# Swapping side chains on a minibinder for the HigA family addiction module antidote protein

Target: MQSKSHSTTGKKSGAPKKLAPIHPGEILLEDYMKPLGLSAHRLGLDLHVPANRIAAIVRGERAITADTAMRLARYFSNTSAQFWLNGQVHYDLEVARDELTANIEREVHPRSVAS

Starting binder: MAEDLEEEIERIFERIWRRAREKGAPPARYEEVREIFERLRYLVRKNPGKRGSFSADAAGAREMRRLLQMLKWFLEA

Predicted complex (target, then binder):
């Protein structure tokens, strides 16, 4: 997906519009729920979690926690809790990279042991 | 042309799976990873570009990205 952001002037990053990171909820929706005809309501019932939690996850508004990852792994048995948590970690780091890197590098210094 | 690209995808699968096994991936993970590669092969075959490349609309490109991310997540699990 490409937003209508034409910001090539005064560029600092040097890259064209970066594609939006993939939240694991998008994978859950597109690659598991939709092919099986599962609604957020149905999945919430089967996982014994509130349907609004599933809905928020698939919209990318809520993180997949360890508890939810374990329930998903039991339900979709060709996945693992680690699979879902890997997706969340990758998403979180990708979103944070451009927003936090400069501050972190300014505030936190490498321990001077092996570098 | 398309057959050549499908052969390249198979070679990529073999390299990725060998590397995953070296990093300790359990043998049972094979079926999950193999299914993703079959979906990638189908997506590429359905959306041929010029000279055997991949060419797809925005939805197909997003699906490709999802499949590649799923591969990464499976191989790290």
């Amino acid at each position: 997906m490409q937003s209508k952001s034409h910001s090539t002037t005064g560029k600092k990053s040097g890259a064209p519009k970066k594609l939006a990171p993939i939240h694991p909820g998008e994978i859950l929706l597109e690659d598991y729920m939709k092919p099986l005809g599962l609604s957020a309501h149905r999945l919430g019932l089967d996982l014994h979690v509130p349907a609004n939690r599933i809905a928020a996850i698939v919209r990318g508004e809520r993180a997949i926690t360890a508890d939810t990852a374990m329930r998903l792994a039991r339900y979709f048995s060709n996945t693992s809790a680690q699979f879902w948590l890997n997706g969340q970690v990758h998403y979180d780091l990708e979103v944070a990279r451009d927003e936090l890197t400069a501050n972190i590098e300014r505030e936190v210094h490498p321990r001077s042991v092996a570098s | 042309m398309a057959e050549d690209l499908e052969e390249e995808i198979e070679r990529i699968f073999e390299r990725i799976w060998r590397r995953a096994r070296e990093k300790g991936a359990p043998p049972a993970r094979y079926e999950e990873v193999r299914e993703i590669f079959e979906r990638l092969r189908y997506l590429v075959r359905k959306n041929p570009g010029k000279r055997g490349s991949f060419s797809a609309d925005a939805a197909g490109a997003r699906e490709m990205r999802r499949l590649l991310q799923m591969l990464k997540w499976f191989l790290e699990a």

Nothing here is measured in a lab: the structures are predicted, and each effect is judged from the computed interface.

## Mutant 1

What happens when the binder's arginine 29 goes to isoleucine, glutamate 32 to methionine, arginine 39 to lysine and arginine 66 to tyrosine? Arg29 and Glu32 border target Asn78. Arg39 and Arg66 form salt bridges with target Asp31, and Arg66 also lies against Ile22, Glu26, Ile27 and Glu30.

Result: The modelled interaction gets far weaker, with no reliable pose. Tyrosine probably suits this acidic patch poorly, though any swap could contribute.

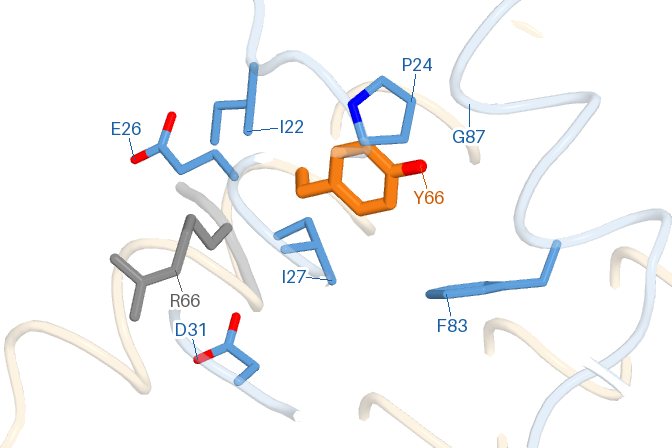
Arginine 66 to tyrosine near target Glu26 and Asp31, with the old side chain gray, the new orange and target residues blue. Dashes in these pictures mark polar contacts in a single prediction; the discussion ignores those that don't recur across predictions.

## Mutant 2

What if arginine 66 to tyrosine comes with methionine 70 to leucine, phenylalanine 74 to methionine and alanine 77 to glutamine? Met70 touches target Ile27, Asp31, Tyr32 and Phe83; Phe74 meets target Thr79 and Phe83; Ala77 meets target Gln82.

Result: Again the modelled interaction is much weaker and the placement uncertain. Tyr66 is the shared suspect, but the hydrophobic contacts may suffer too.

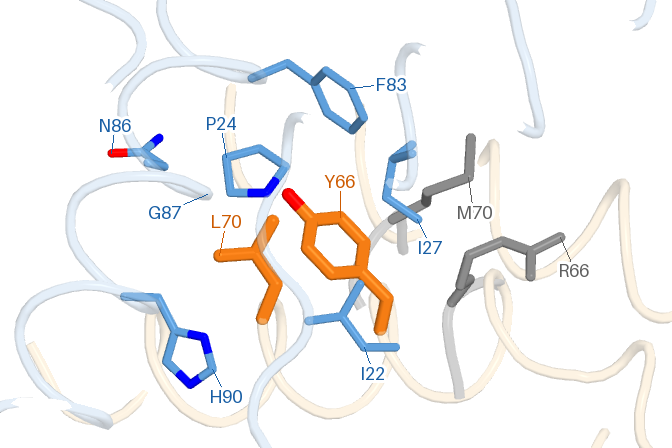
Arginine 66 to tyrosine and methionine 70 to leucine near target Ile22, Ile27 and Phe83.

## Mutant 3

How do glutamate 32 to glutamine, arginine 39 to glutamine and glutamine 69 to methionine fare? The originals meet target Asn78, Asp31 and, faintly, Ile22, respectively.

Result: The modelled interaction holds level, so the starting design stays. Gln32 hydrogen-bonds to target Tyr32, while Gln39 gives up the salt bridge. That bridge may be dispensable, or its loss offset.

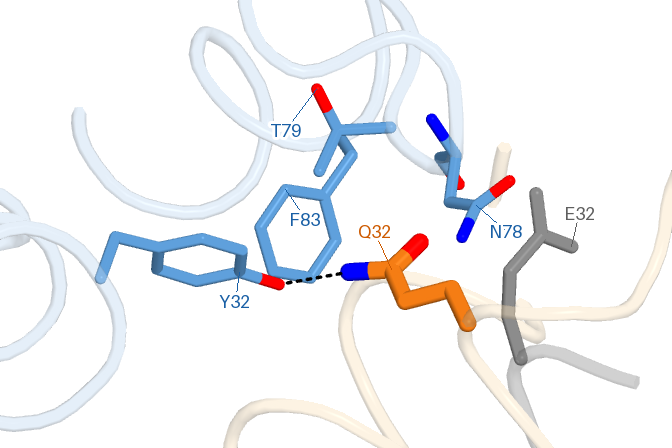
Glutamate 32 to glutamine beside target Tyr32, Asn78, Thr79 and Phe83.

## Mutant 4

What about arginine 66 to valine, lysine 72 to threonine and tryptophan 73 to tyrosine? Arg66 pairs with target Asp31, Lys72 has no lasting contact, and Trp73 nestles among target Pro24, Ile27, Phe83, Asn86, Gly87 and His90.

Result: A far weaker modelled interaction follows, without a dependable pose. Valine lacks arginine's reach and charge, and tyrosine's hydroxyl may fit poorly in a largely nonpolar site.

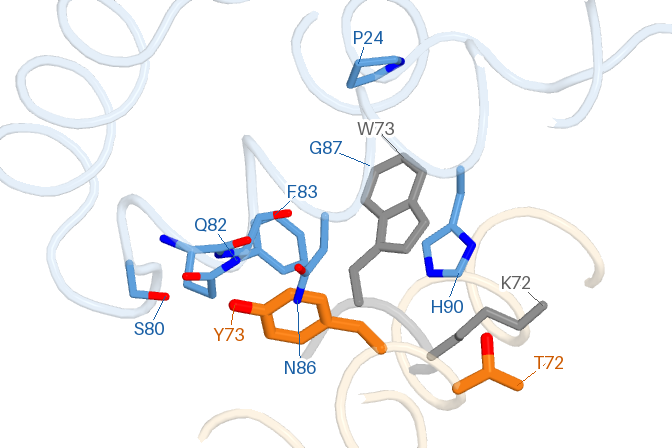
Tryptophan 73 to tyrosine and lysine 72 to threonine, overlaid on the earlier pose near target Phe83 and His90.

## Mutant 5

Suppose arginine 66 goes to aspartate, phenylalanine 74 to tryptophan and glutamate 76 to aspartate: what follows? Arg66 faces the target's acidic patch, Phe74 its Phe83, and Glu76 hydrogen-bonds to its Asn86 and His90.

Result: The modelled interaction weakens sharply, and no convincing complex emerges. Repulsion between Asp66 and the target's carboxylates is a plausible cause.

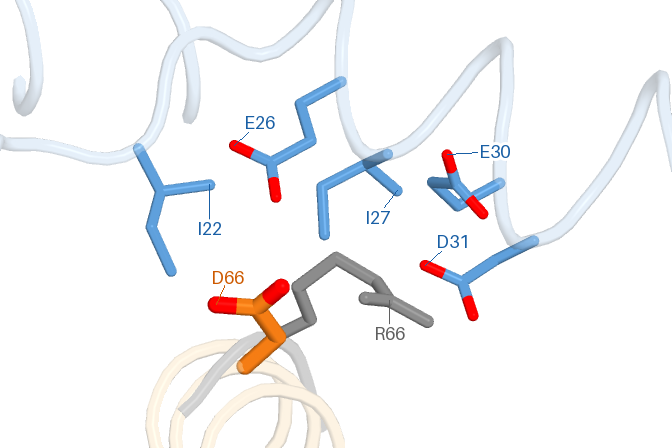
Arginine 66 to aspartate, overlaid on the earlier pose near target Glu26, Glu30 and Asp31.

## Mutant 6

What comes of arginine 62 to glutamine, tryptophan 73 to tyrosine and phenylalanine 74 to tyrosine? Arg62 pairs with target Glu26 and hydrogen-bonds to the target backbone at Ala20 and Pro21; both rings touch target Phe83.

Result: Even with Arg66 intact, the modelled interaction gets far weaker and the pose unreliable. The lost charge or the added hydroxyls could be responsible.

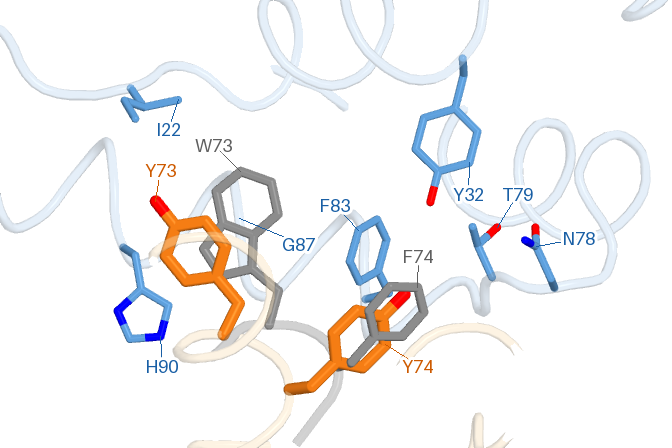
Tryptophan 73 to tyrosine and phenylalanine 74 to tyrosine, overlaid on the earlier pose near target Phe83.

## Mutant 7

How about arginine 65 to glutamine, glutamine 69 to leucine and tryptophan 73 to phenylalanine? Arg65 rests on target Leu19, Gln69 grazes target Ile22, and Trp73 sits between target Ile27 and His90.

Result: The modelled interaction gets stronger, making this the running best. Gln65 keeps Leu19, Leu69 settles against Ile22 and His90, and Phe73 retains most of tryptophan's neighbours. Broader nonpolar packing likely helps, though no swap is isolated.

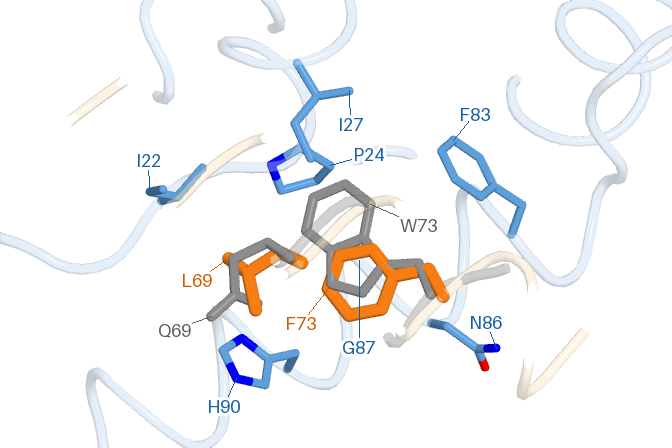
Tryptophan 73 to phenylalanine and glutamine 69 to leucine near target Ile22, Phe83 and His90.

## Mutant 8

What do arginine 66 to phenylalanine, leucine 69 to aspartate, phenylalanine 73 to leucine and glutamate 76 to proline do? The first three cover target Ile22, Asp31, Phe83 and His90 between them; Glu76 now only brushes target Asn86.

Result: The modelled interaction is much weaker, with no settled placement. Putting a ring against acids and a charge against Ile22 probably mismatches both surfaces.

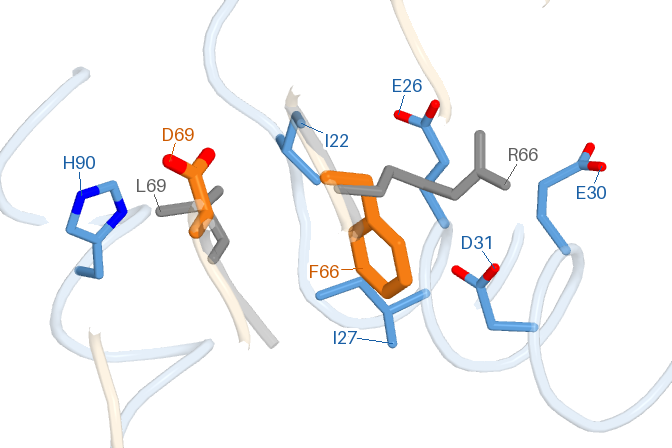
Arginine 66 to phenylalanine and leucine 69 to aspartate, overlaid on the earlier pose near target Ile22 and Asp31.

## Mutant 9

Do arginine 29 to glutamine, valine 33 to isoleucine, alanine 58 to glutamate and alanine 77 to glutamate matter? Only Ala77 has steady contacts, with target Gln82 and Phe83.

Result: A stronger modelled interaction makes this the running best. Glu77 loses those contacts, but Gln29 approaches target Asn78, binder Ala28 meets it, and binder Glu32 leans on target Tyr32. The binder's second helix may sit better.

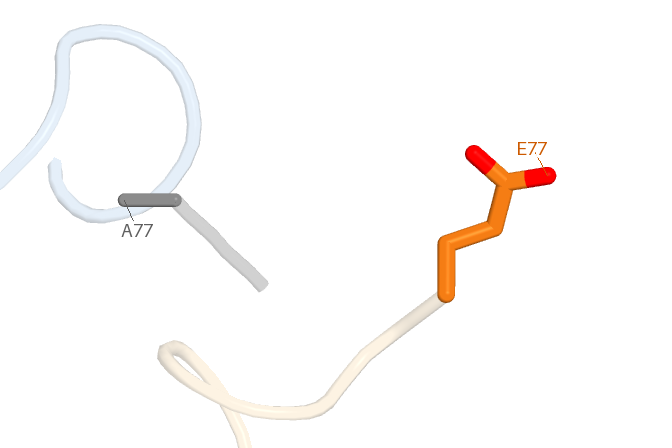
Alanine 77 to glutamate, with the old binder overlaid on the new pose and no target residue close enough to draw.

## Mutant 10

And arginine 15 to alanine, glutamate 35 to arginine and glutamate 76 to alanine? Of these, only Glu76 reaches the target, grazing Asn86.

Result: The modelled interaction is about unchanged, and the swaps are dropped. Arg35 skims target Asp31 while binder Arg39 loses its bridge there, again suggesting that bridge is secondary.

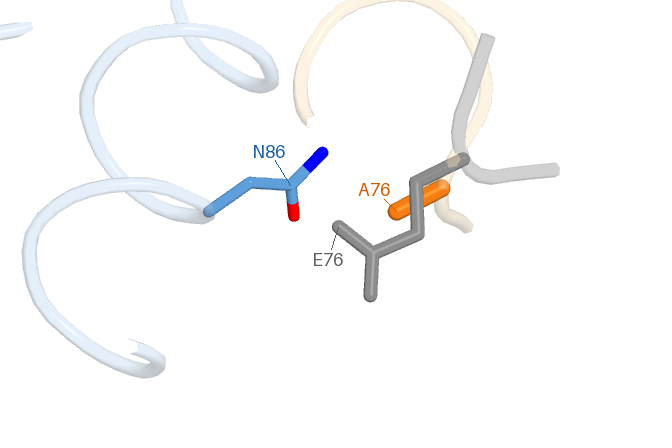
Glutamate 76 to alanine beside target Asn86.

## Mutant 11

Where do alanine 28 to leucine, methionine 70 to glutamate, phenylalanine 73 to isoleucine and glutamate 76 to arginine lead? Ala28 touches target Asn78, Met70 and Phe73 share target Ile27 and Phe83, and Glu76 skims target Asn86.

Result: The modelled interaction gets far weaker. Glu70 lies near target Asp31, and Ile73 loses target Ile27, Gly87 and His90. Charge repulsion and poorer filling are likely costs.

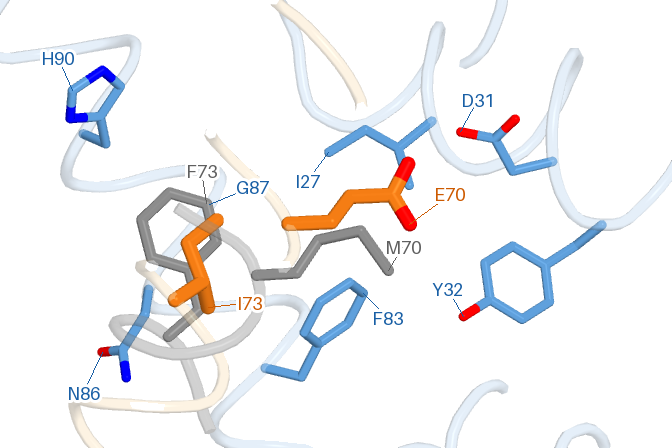
Methionine 70 to glutamate and phenylalanine 73 to isoleucine near target Ile27, Asp31 and Phe83.

## Mutant 12

What follows from alanine 28 to isoleucine, glutamate 32 to valine and alanine 59 to valine? Ala28 touches target Asn78, Glu32 hydrogen-bonds to target Tyr32 and Asn78, and Ala59 has no steady partner.

Result: The modelled interaction weakens. Val32 cannot make those hydrogen bonds, and Ile28 only grazes Asn78. This polar edge seems ill suited to branched hydrophobic side chains.

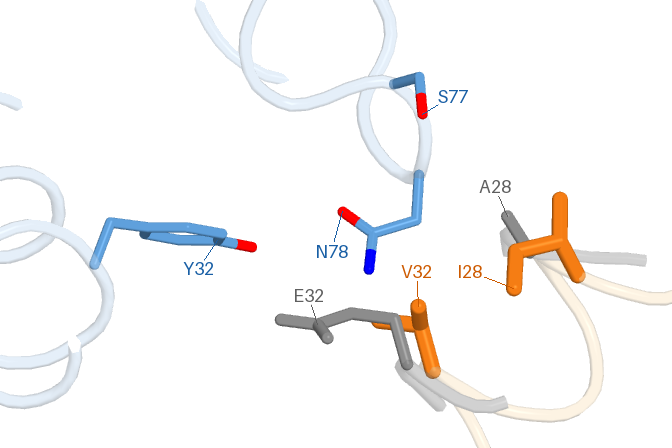
Glutamate 32 to valine and alanine 28 to isoleucine near target Tyr32 and Asn78.

## Mutant 13

How does the binder take glutamine 65 to arginine, leucine 69 to phenylalanine and glutamate 76 to methionine? Gln65 touches target Leu19 and Ile22, Leu69 target Ile22 and His90, and Glu76 faintly target Asn86.

Result: The modelled interaction comes out weaker. Phe69 trades His90 for target Ile27 and Gly87, and Arg65 bonds to target Ala20's backbone, but binder Arg62 and Arg66 lose Ile22. The larger side chains may displace their neighbours.

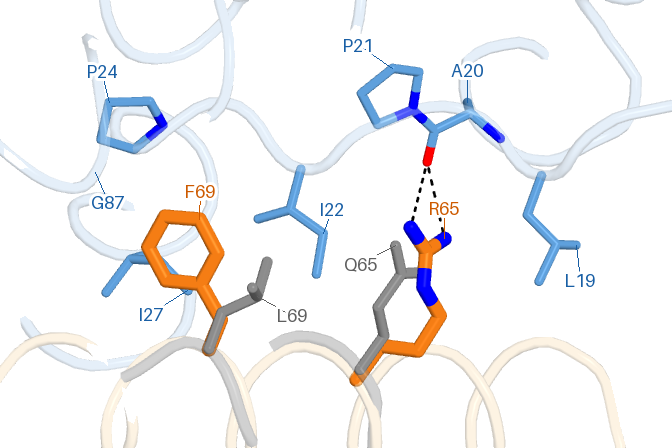
Leucine 69 to phenylalanine and glutamine 65 to arginine near target Ala20, Ile22 and Ile27.

## Mutant 14

What of glutamate 32 to methionine, arginine 66 to phenylalanine and methionine 70 to phenylalanine? Glu32 bonds to target Tyr32 and Asn78, Arg66 pairs with target Asp31, and Met70 lies against target Ile27 and Phe83.

Result: No trustworthy pose remains, and the modelled interaction is far weaker. Losing polar partners probably hurts, as may a rigid ring at 70.

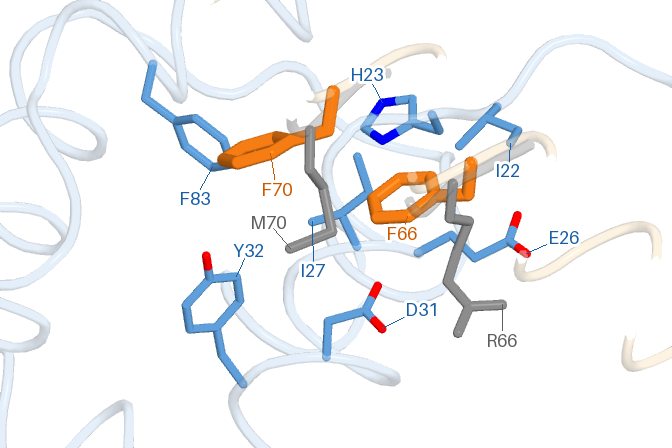
Arginine 66 to phenylalanine and methionine 70 to phenylalanine, overlaid on the earlier pose near target Ile27 and Asp31.

## Mutant 15

What changes with tyrosine 30 to methionine, arginine 41 to glutamine and glutamate 76 to alanine? Only Glu76 touches the target, lightly, at Asn86.

Result: The modelled interaction strengthens, giving a new running best. Binder Gln29 now lies against target Asn78 and Thr79, hydrogen-bonding to the latter's backbone. Ala76 also appeared in the neutral mutant 10, so the other swaps may help indirectly.

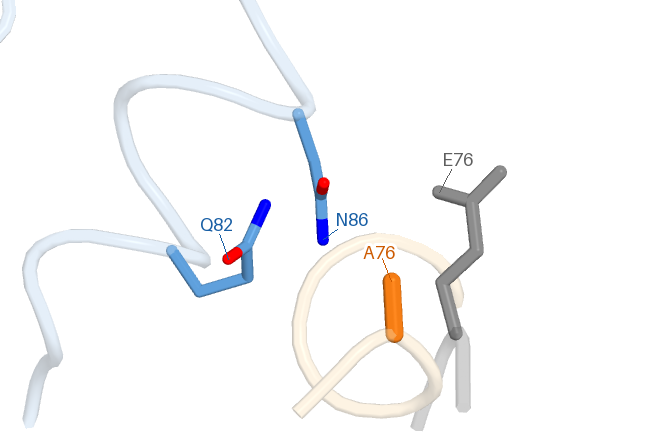
Glutamate 76 to alanine near target Gln82 and Asn86.

## Mutant 16

What is the effect of arginine 39 to lysine, arginine 62 to lysine and phenylalanine 73 to methionine? Arg39 pairs with target Asp31, Arg62 holds target Glu26 and the Ala20–Pro21 backbone, and Phe73 spans target Ile27 to His90.

Result: The modelled interaction gets weaker. Lys39 loses contact, Lys62 keeps only its salt bridge, and Met73 loses His90. At 62, charge alone may not replace arginine's hydrogen bonds.

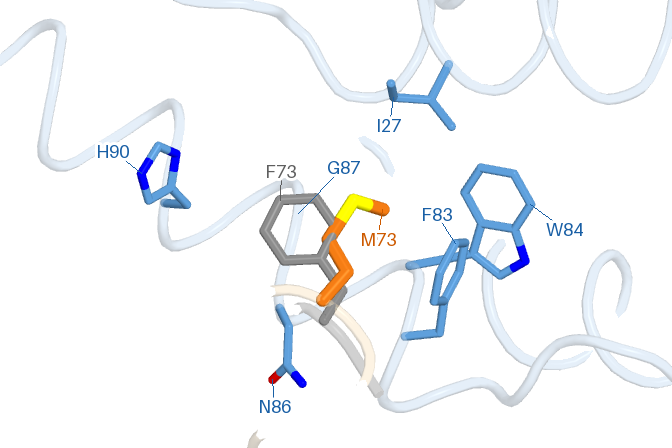
Phenylalanine 73 to methionine near target Ile27, Phe83 and His90.

## Mutant 17

How do lysine 23 to arginine, serine 55 to glycine and glycine 60 to leucine turn out? None of the originals steadily touches the target.

Result: The modelled interaction stays much the same, and the running best stands. The new residues also stay clear of the target, which probably explains it.

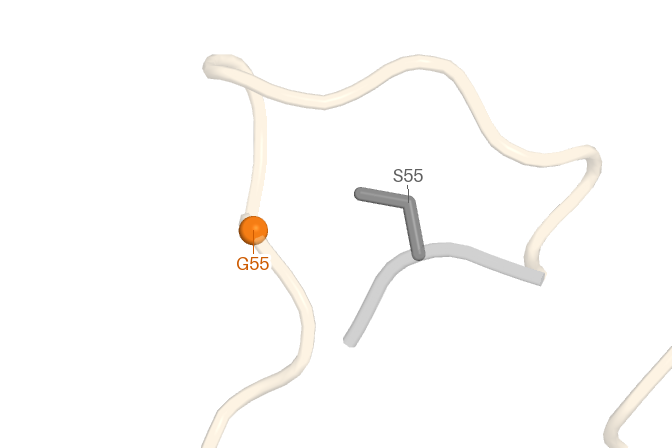
Serine 55 to glycine, with the old binder overlaid on the new pose and no target residue close enough to draw.

## What this target wants

The overall best combines mutants 7, 9 and 15, and its modelled interaction is far stronger than the starting design's.

Final binder: MAEDLEEEIERIFERIWRRAREKGAPPAQMEEIREIFERLQYLVRKNPGKRGSFSADEAGAREMQRLLLMLKFFLAE

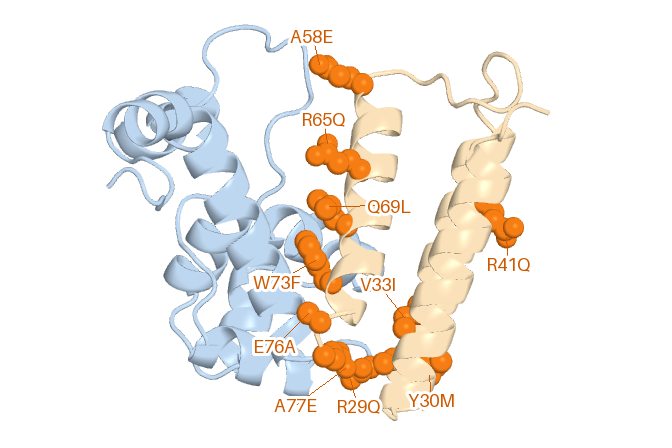
The final complex, with the target pale blue, the binder pale orange and side chains that differ from the start as orange spheres.

Because swaps came in groups, these preferences are inferences. The predictions favor arginine at binder positions 62 and 66, facing the target's Ala20–Pro21 backbone and acidic Glu26, Glu30 and Asp31. Every mutant replacing either has a weaker modelled interaction, whereas Arg39 seems less important.

On the same helix, they favor nonpolar Leu69, Met70, Phe73 and Phe74 over target Ile22, Ile27, Phe83 and His90. On the second helix, they favor a small Ala28 and hydrogen-bonding side chains at 29 and 32, beside target Tyr32, Asn78 and Thr79.

They disfavor acids at 66, 69 or 70, tyrosine or non-aromatic residues at 73, extra bulk at 28 or 69, and hydrophobic residues at 32.